Scientist: The target is protein YciN from Gammaproteobacteria: MFMGQEDTRKEATAEEILTLANKMIKNDYEYMDGMKAESVTQNGEVLVFKGEFFLDDDGLPTPKTNAVFNMFKKVTTVLSKHYKLKE

The starting nanobody, numbered sequentially along its chain, is: QVQLVESGGGLVQPGGSLRLSCAASGFTFSDNFMTWVRQAPGKGPEWIATIASDNEAYYDDSTKGRFTISRDNAKNTLYLQMTSLKPEDTALYYCAKMDERSSLDSKKGKYYRGPGTQVTVSS

A model of the two together, with the target as the first chain:
């Protein structure tokens, strides 16, 4: 008996993927006001999200930035299994 | 005692490549986000990239595609692979670790950082 891998991911537009990502973000218990995925790109098998990172006045990460990174990781982990960017 | 020591900087021609290293000690490296920052003379600090404990990386747009952050948790070492270097990449590069006592309400991250390693891109 052998096990093969198939690509079962649905092609979706950036808008469709961002809608799903932002629903996940808003419903997560670690949501903080203002967290939002604003863009998405495809890097290999992985969807990469960007948004407001809440950098400080010197452009450096803050504790809220790290919270956004952790949130985007959750979203990336789930959505990359099921979706790929159309094109 | 947190210590961060950068190395691998130097003089390189435009289009060249360098790999920077940051040796870390005095904290549990594998539990921490690690960050590369650069600062050119007369300018404020500039965030390059941050890497989580599980190797997920986040980049500022200015260097994405040319710079790659990575880590080796077994060696307590952070890396920055730089390619396609340009004169505007000339700066002091340092790694940083956010102080664990930083509050989520804080408008600034508090950082431990190393002394940095100079990268000079020039003909």
């Amino acid at each position: 008996m052998f096990m093969g891998q198939e690509d079962t991911r649905k092609e979706a537009t950036a808008e469709e993927i961002l809608t799903l990502a932002n629903k996940m973000i808003k419903n997560d218990y670690e949501y903080m006001d203002g967290m939002k995925a604003e863009s998405v790109t495809q890097n290999g098998e992985v969807l990469v999200f960007k948004g407001e990172f809440f950098l400080d006045d010197d452009g450096l990460p803050t504790p809220k930035t790290n919270a956004v990174f952790n949130m985007f990781k959750k979203v990336t982990t789930v959505l990359s299994k099921h979706y790929k960017l159309k094109e | 005692q947190v210590q961060l020591v950068e190395s691998g900087g130097g003089l390189v021609q435009p289009g060249g490549s360098l790999r920077l290293s940051c040796a870390a000690s005095g904290f549990t490296f594998s539990d921490n986000f690690m960050t590369w920052v650069r600062q050119a003379p007369g300018k404020g600090p500039e965030w390059i990239a941050t890497i989580a404990s599980d190797n997920e990386a986040y980049y500022d747009d200015s260097t994405k595609g040319r710079f790659t952050i990575s880590r080796d948790n077994a060696k307590n070492t952070l890396y920055l692979q730089m390619t396609s270097l340009k004169p505007e990449d000339t700066a002091l590069y340092y790694c940083a670790k956010m102080d664990e006592r930083s509050s989520l309400d804080s408008k600034k991250g508090k950082y431990y950082r190393g002394p940095g390693t100079q990268v000079t891109v020039s003909s």

All structures and outcomes here are computed predictions, untested by experiment.

What does Y58L/M98F/L104W do in the first round?

Colleague: It ranks far worse than the starting design, which remains the parent. In the parent, Tyr58 in CDR2 lies against target Phe69 and hydrogen-bonds to its backbone. In CDR3, Met98 covers target Pro61, Thr62 and Pro63, and Leu104 also meets Pro63. The variant cannot be placed reliably on the target, so there are no new contacts to explain the loss.

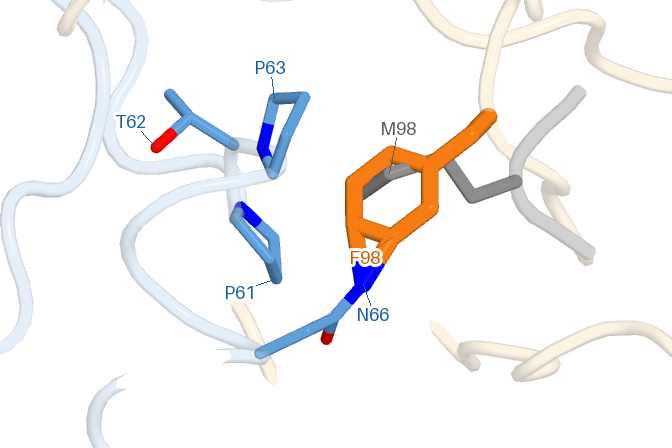
M98F near target Pro61, Thr62, Pro63 and Asn66, with the old side chain gray, the new one orange and target residues blue. Dashes in these pictures mark polar contacts in a single prediction; the discussion ignores those that don't recur across predictions.

Scientist: What about A52L, in CDR2?

Colleague: Predicted affinity increases greatly, and this becomes the parent. Alanine has no stable contact, whereas leucine reaches target Phe69 and Lys73, probably filling a gap beside the ring and the lysine's hydrocarbon stem. Binder Trp47 also gains contact with target Phe53, and binder Tyr58 with target Phe72.

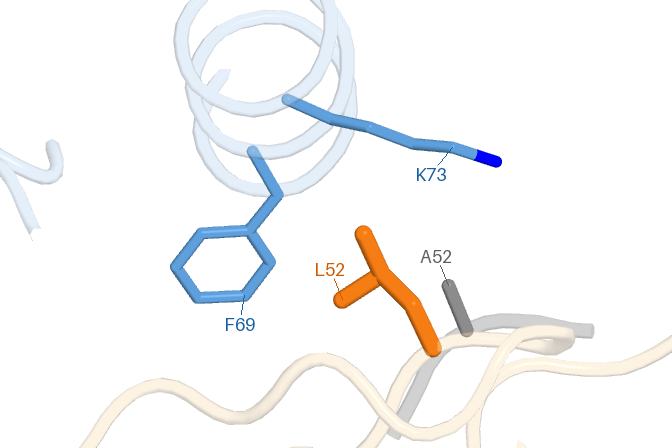
A52L beside target Phe69 and Lys73.

Scientist: How does F33Q fare in CDR1?

Colleague: It is inferior to the parent by the score. Binder Phe33 rests against Asn66, Phe69 and Asn70 on the target helix. Glutamine keeps Asn66 and hydrogen-bonds to Asn70 but loses Phe69. The new bond apparently does not repay the loss of the ring's broad surface.

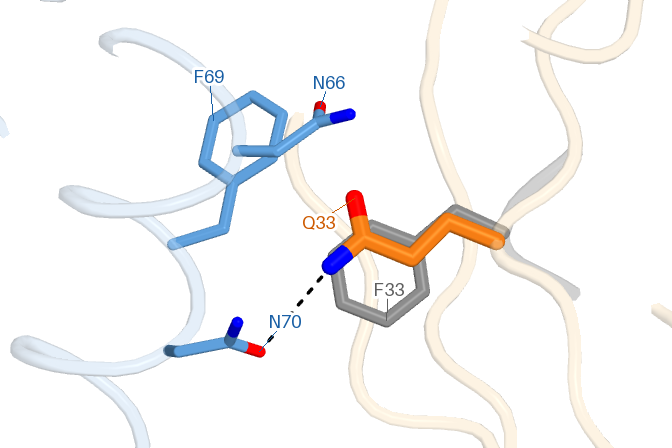
F33Q with target Asn66, Phe69 and Asn70.

Scientist: And D54Y/E56S/M98L?

Colleague: The calculation strongly disfavors it. In CDR2, Asp54 forms a salt bridge with target Lys73, which tyrosine only grazes. Binder Glu56 also touches that lysine, while serine has no lasting partner. At binder position 98, contact shifts from target Thr62 and Pro63 to Asn66, and binder Ser102 picks up Pro63. The lost charge pair is a plausible cause, though the swaps are not separated.

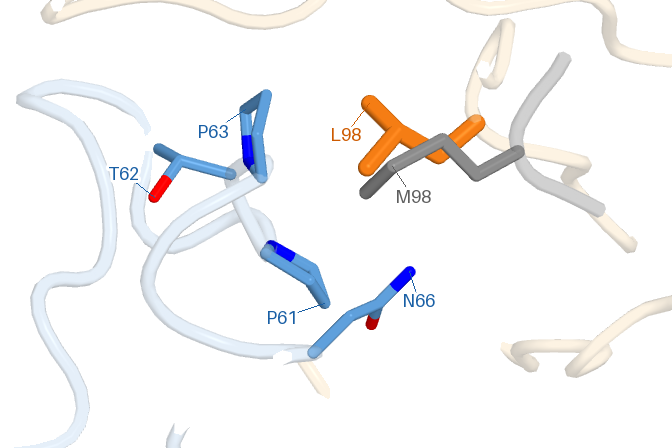
M98L near target Pro61, Thr62, Pro63 and Asn66.

Scientist: What happens with Y58R alone?

Colleague: It is predicted to impair binding severely. The binder's tyrosine contacts target Phe69 and Phe72, but arginine retains only Phe69. A flexible, charged chain seems a poor substitute for a ring against these aromatic residues.

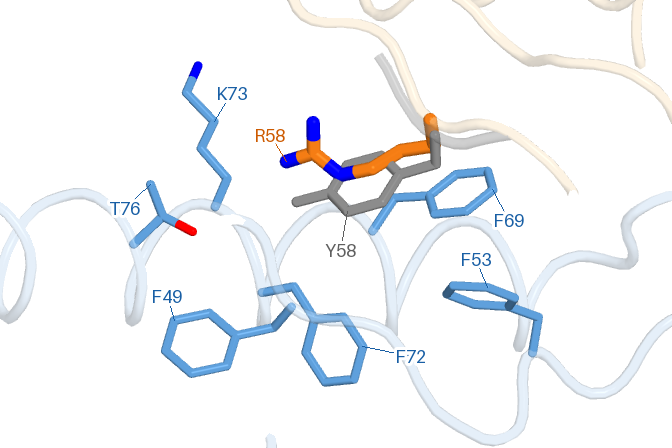
Y58R among target Phe49, Phe53, Phe69, Phe72, Lys73 and Thr76.

Scientist: What does L104K do in CDR3?

Colleague: It ranks about level with the parent, which is kept. Leucine sits against target Met32 and Pro63, and lysine only brushes them. This suggests that those hydrophobic contacts contribute little.

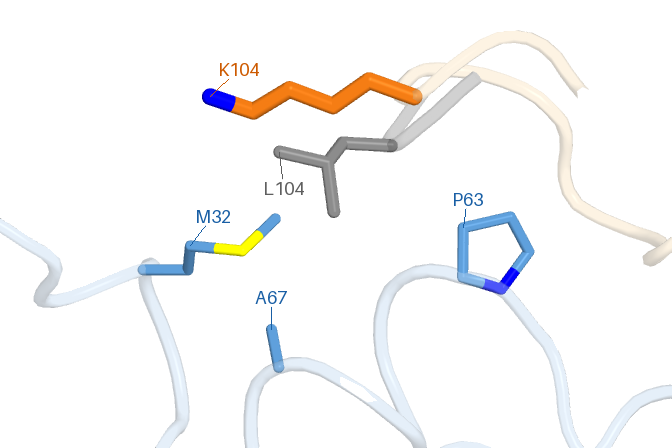
L104K near target Met32, Pro63 and Ala67.

Scientist: How about E56Q/D105R/K107R?

Colleague: That is superior by the score, and all three swaps enter the parent. Binder Gln56 touches target Lys73 as glutamate does, and neither residue at binder position 105 has a stable contact. Binder Arg107 skims target Asp56 and Thr62, like the lysine, and also Asp57. Binder Tyr58 gains target Phe53. The added net positive charge may suit the target's acidic loop, but no single swap can take the credit.

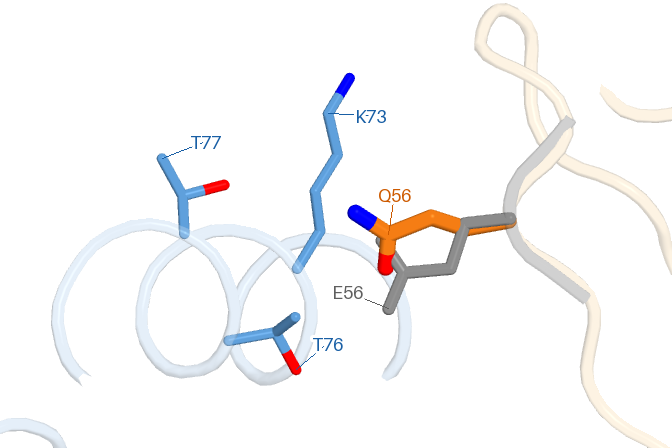
E56Q beside target Lys73, Thr76 and Thr77.

Scientist: What comes of Y111L, toward the end of CDR3?

Colleague: Predicted affinity is essentially unchanged, so tyrosine stays. Its hydrogen bond to the backbone of target Pro61 gives way to a leucine contact with target Leu60. Binder Met98 gains Pro61, while binder Trp47 loses Leu60. The gains and losses may roughly cancel.

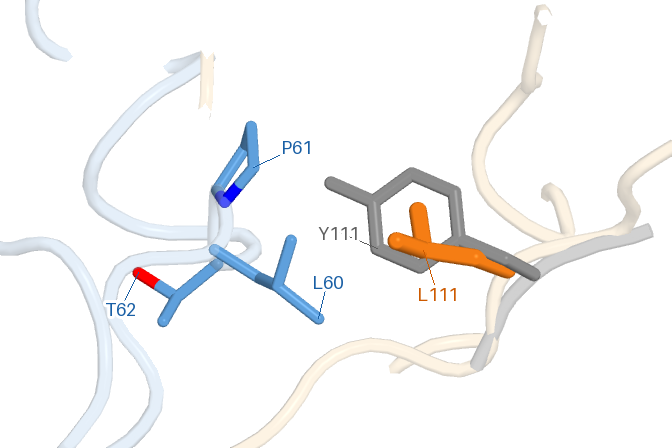
Y111L with target Leu60, Pro61 and Thr62.

Scientist: And the round with D54G/L104F/G109D?

Colleague: Predicted affinity decreases sharply. Binder Gly54 cannot keep the salt bridge to target Lys73, and Phe104 loses leucine's contact with target Pro63. Binder Gly109, which lightly touches target Pro61 through Pro63, becomes an aspartate close to target Asp56. Neighboring binder Lys108 also loses its salt bridges to target Asp56 and Asp58. Repulsion and broken charge pairs probably act together.

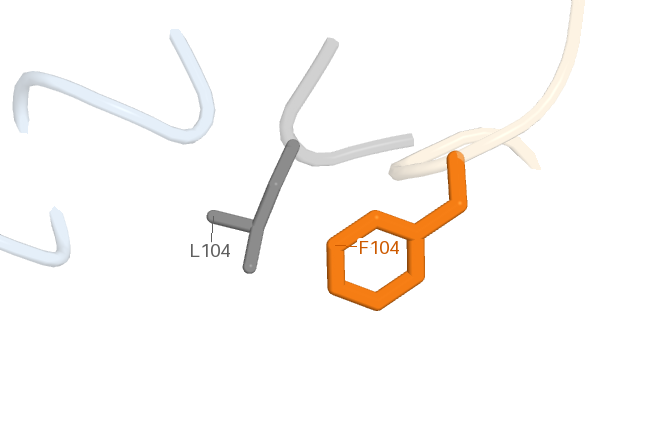
L104F, with the old binder overlaid on the new pose and no target residue near enough to draw.

Scientist: Where does M98L/R107N/K108N land?

Colleague: It ranks far worse. Binder Leu98 keeps target Pro63 but drops Thr62, which binder Asn107 now meets more closely than arginine does. Binder Asn108 has none of lysine's contacts with target Asp56 and Asp58, and binder Trp47 loses target Leu60. Removing two positive charges beside an acidic loop is a likely cost, though Leu98 may share the blame.

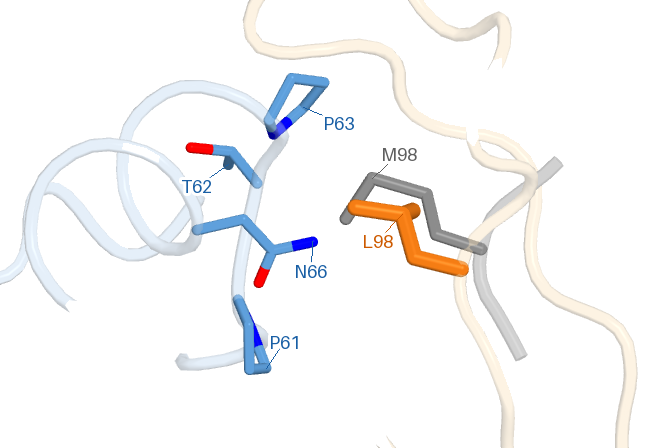
M98L alongside target Pro61, Thr62, Pro63 and Asn66.

Scientist: What about F33N/M98T/R107S?

Colleague: It is far inferior by the score. Binder Asn33 hydrogen-bonds to target Asn66 and Asn70 but lacks the ring's contact with Phe69. Binder Thr98 meets target Asn66 instead of Thr62 and Pro63, and Ser107 loses arginine's faint contacts with the acidic loop.

Elsewhere, binder Ser53 hydrogen-bonds to target Lys73, binder Tyr58 bonds to the backbone of target Phe49, and binder Gln56 reaches target Val48. However, binder Trp47 loses target Phe53 and Phe69, and binder Leu52 loses target Lys73. The new polar bonds seem unable to replace the nonpolar packing.

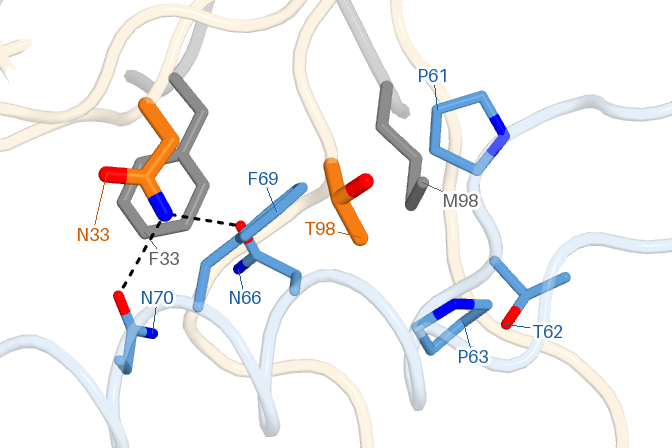
F33N and M98T with target Pro61, Thr62, Pro63, Asn66, Phe69 and Asn70.

Scientist: How does L104Y compare with the parent?

Colleague: They are about even by the score, and leucine is retained. Leucine touches only target Pro63 in this parent, while tyrosine adds target Met32 and Ala67. With lysine also making little difference, the position appears tolerant, and extra contact there brings no evident reward.

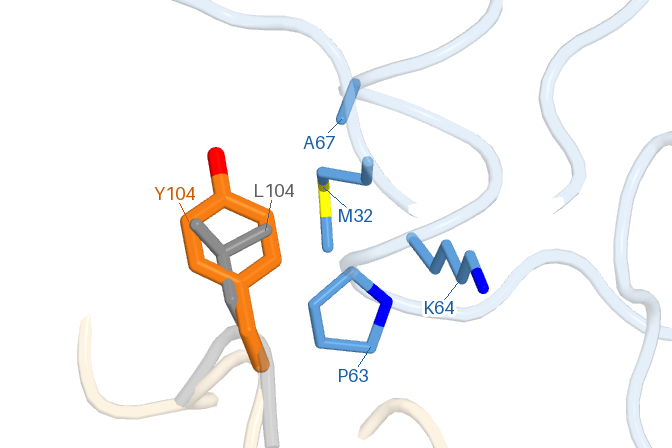
L104Y near target Met32, Pro63, Lys64 and Ala67.

Scientist: What is the effect of Y58M?

Colleague: It is heavily disfavored by the calculation. The binder's tyrosine spans target Phe53, Phe69 and Phe72, while methionine reaches only Phe69. Arginine shows a similar loss, so the likely requirement is tyrosine's broad, rigid shape, which hydrophobicity alone does not supply.

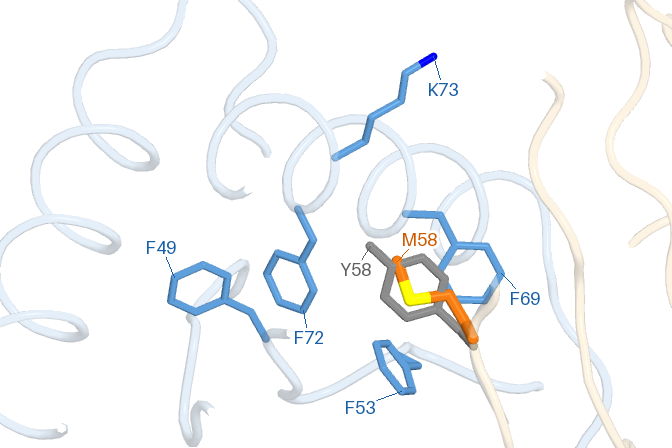
Y58M among target Phe49, Phe53, Phe69, Phe72 and Lys73.

Scientist: And L52A, back to the starting residue?

Colleague: Predicted affinity decreases greatly, so leucine stays. Alanine loses the contacts with target Phe69 and Lys73. Single swaps in both directions now support the idea that this site needs leucine's reach.

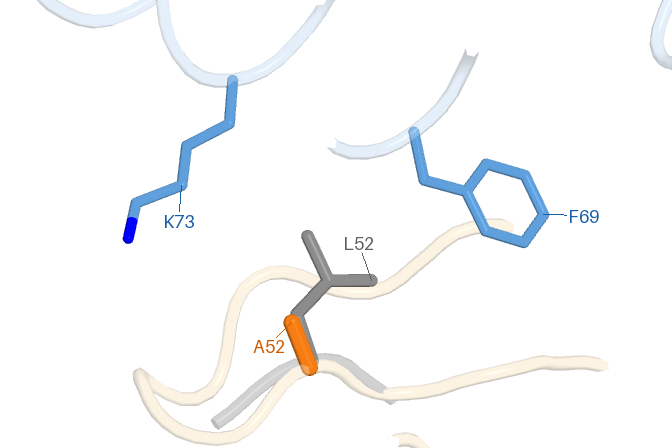
L52A beside target Phe69 and Lys73.

Scientist: What does Q56F do in CDR2?

Colleague: It is predicted to improve binding and joins the parent. Glutamine contacts target Lys73, and phenylalanine extends this to Thr76, plausibly covering the lysine's stem and the threonine's methyl group. Binder Tyr58 also exchanges its contact with target Phe53 for a hydrogen bond to the backbone of Lys73.

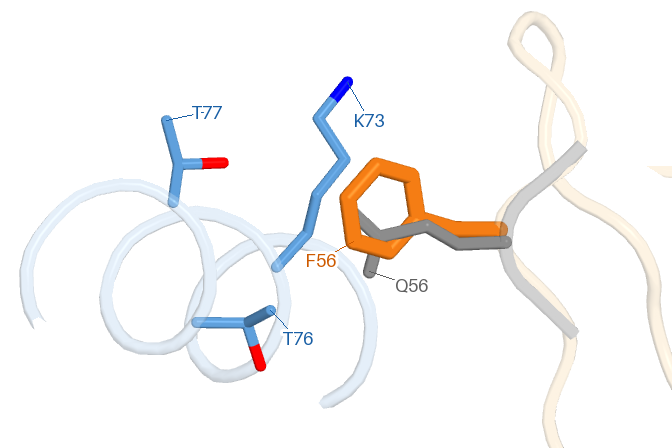
Q56F with target Lys73, Thr76 and Thr77.

Scientist: How does F33S/F56L/G109L turn out?

Colleague: It ranks worse and is not kept. Binder Ser33 loses the ring's contacts with target Asn66 and Asn70, while binder Leu56 preserves those with target Lys73 and Thr76. Binder Leu109 settles against target Thr62 and Pro63, which glycine only skims, but binder Met98 loses Pro63. Binder Tyr58 regains target Phe53 and gives up its backbone bond. Losing Phe33 may matter, as F33Q suggests, but this round does not isolate it.

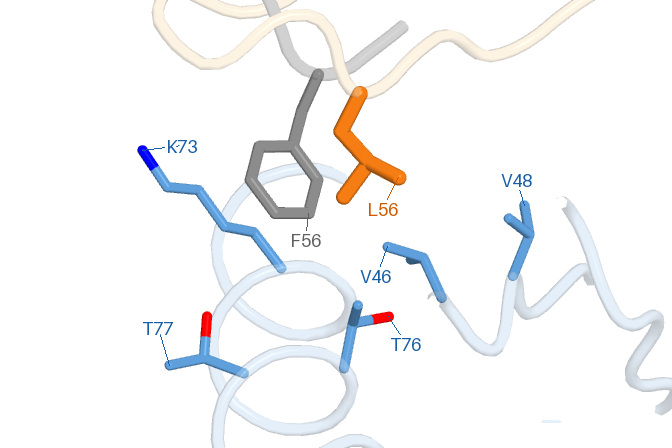
F56L near target Val46, Val48, Lys73, Thr76 and Thr77.

Scientist: Which design is best overall?

Colleague: The one carrying A52L/E56F/D105R/K107R, which ranks far better than the start and has a confidently predicted interface: QVQLVESGGGLVQPGGSLRLSCAASGFTFSDNFMTWVRQAPGKGPEWIATILSDNFAYYDDSTKGRFTISRDNAKNTLYLQMTSLKPEDTALYYCAKMDERSSLRSRKGKYYRGPGTQVTVSS

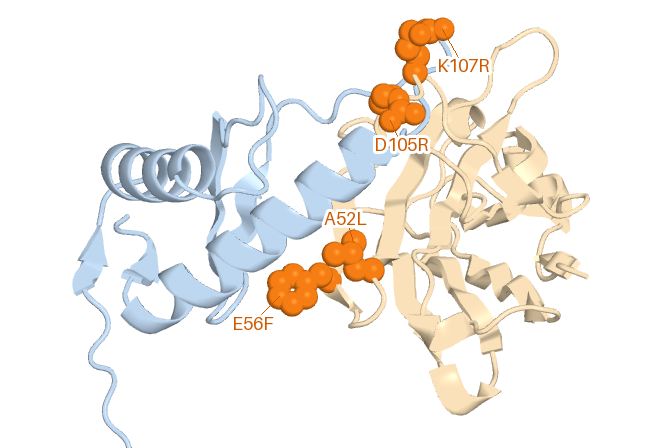
The final complex, with the target pale blue, the binder pale orange and side chains that differ from the start as orange spheres.

Scientist: So what does this target want from a binder?

Colleague: The predictions favor sizeable hydrophobic and aromatic side chains along the target helix from Asn66 to Thr76. Binder Leu52 and Tyr58 have the strongest support, followed by Phe33 and Phe56. They also appear to favor complementary charges, with binder Asp54 facing target Lys73 and binder Lys108 facing target Asp56 and Asp58, though that evidence comes from combined swaps. The same caution applies to binder Met98 against target Thr62 and Pro63. Framework Trp47 covers target Phe53, Leu55, Leu60, Pro61 and Phe69, but is never varied.

Binder positions 104 and 111 tolerate the single swaps tried. The calculations argue against shrinking Leu52, replacing the rings of Phe33 or Tyr58, and removing positive charge or adding negative charge beside the target's acidic loop.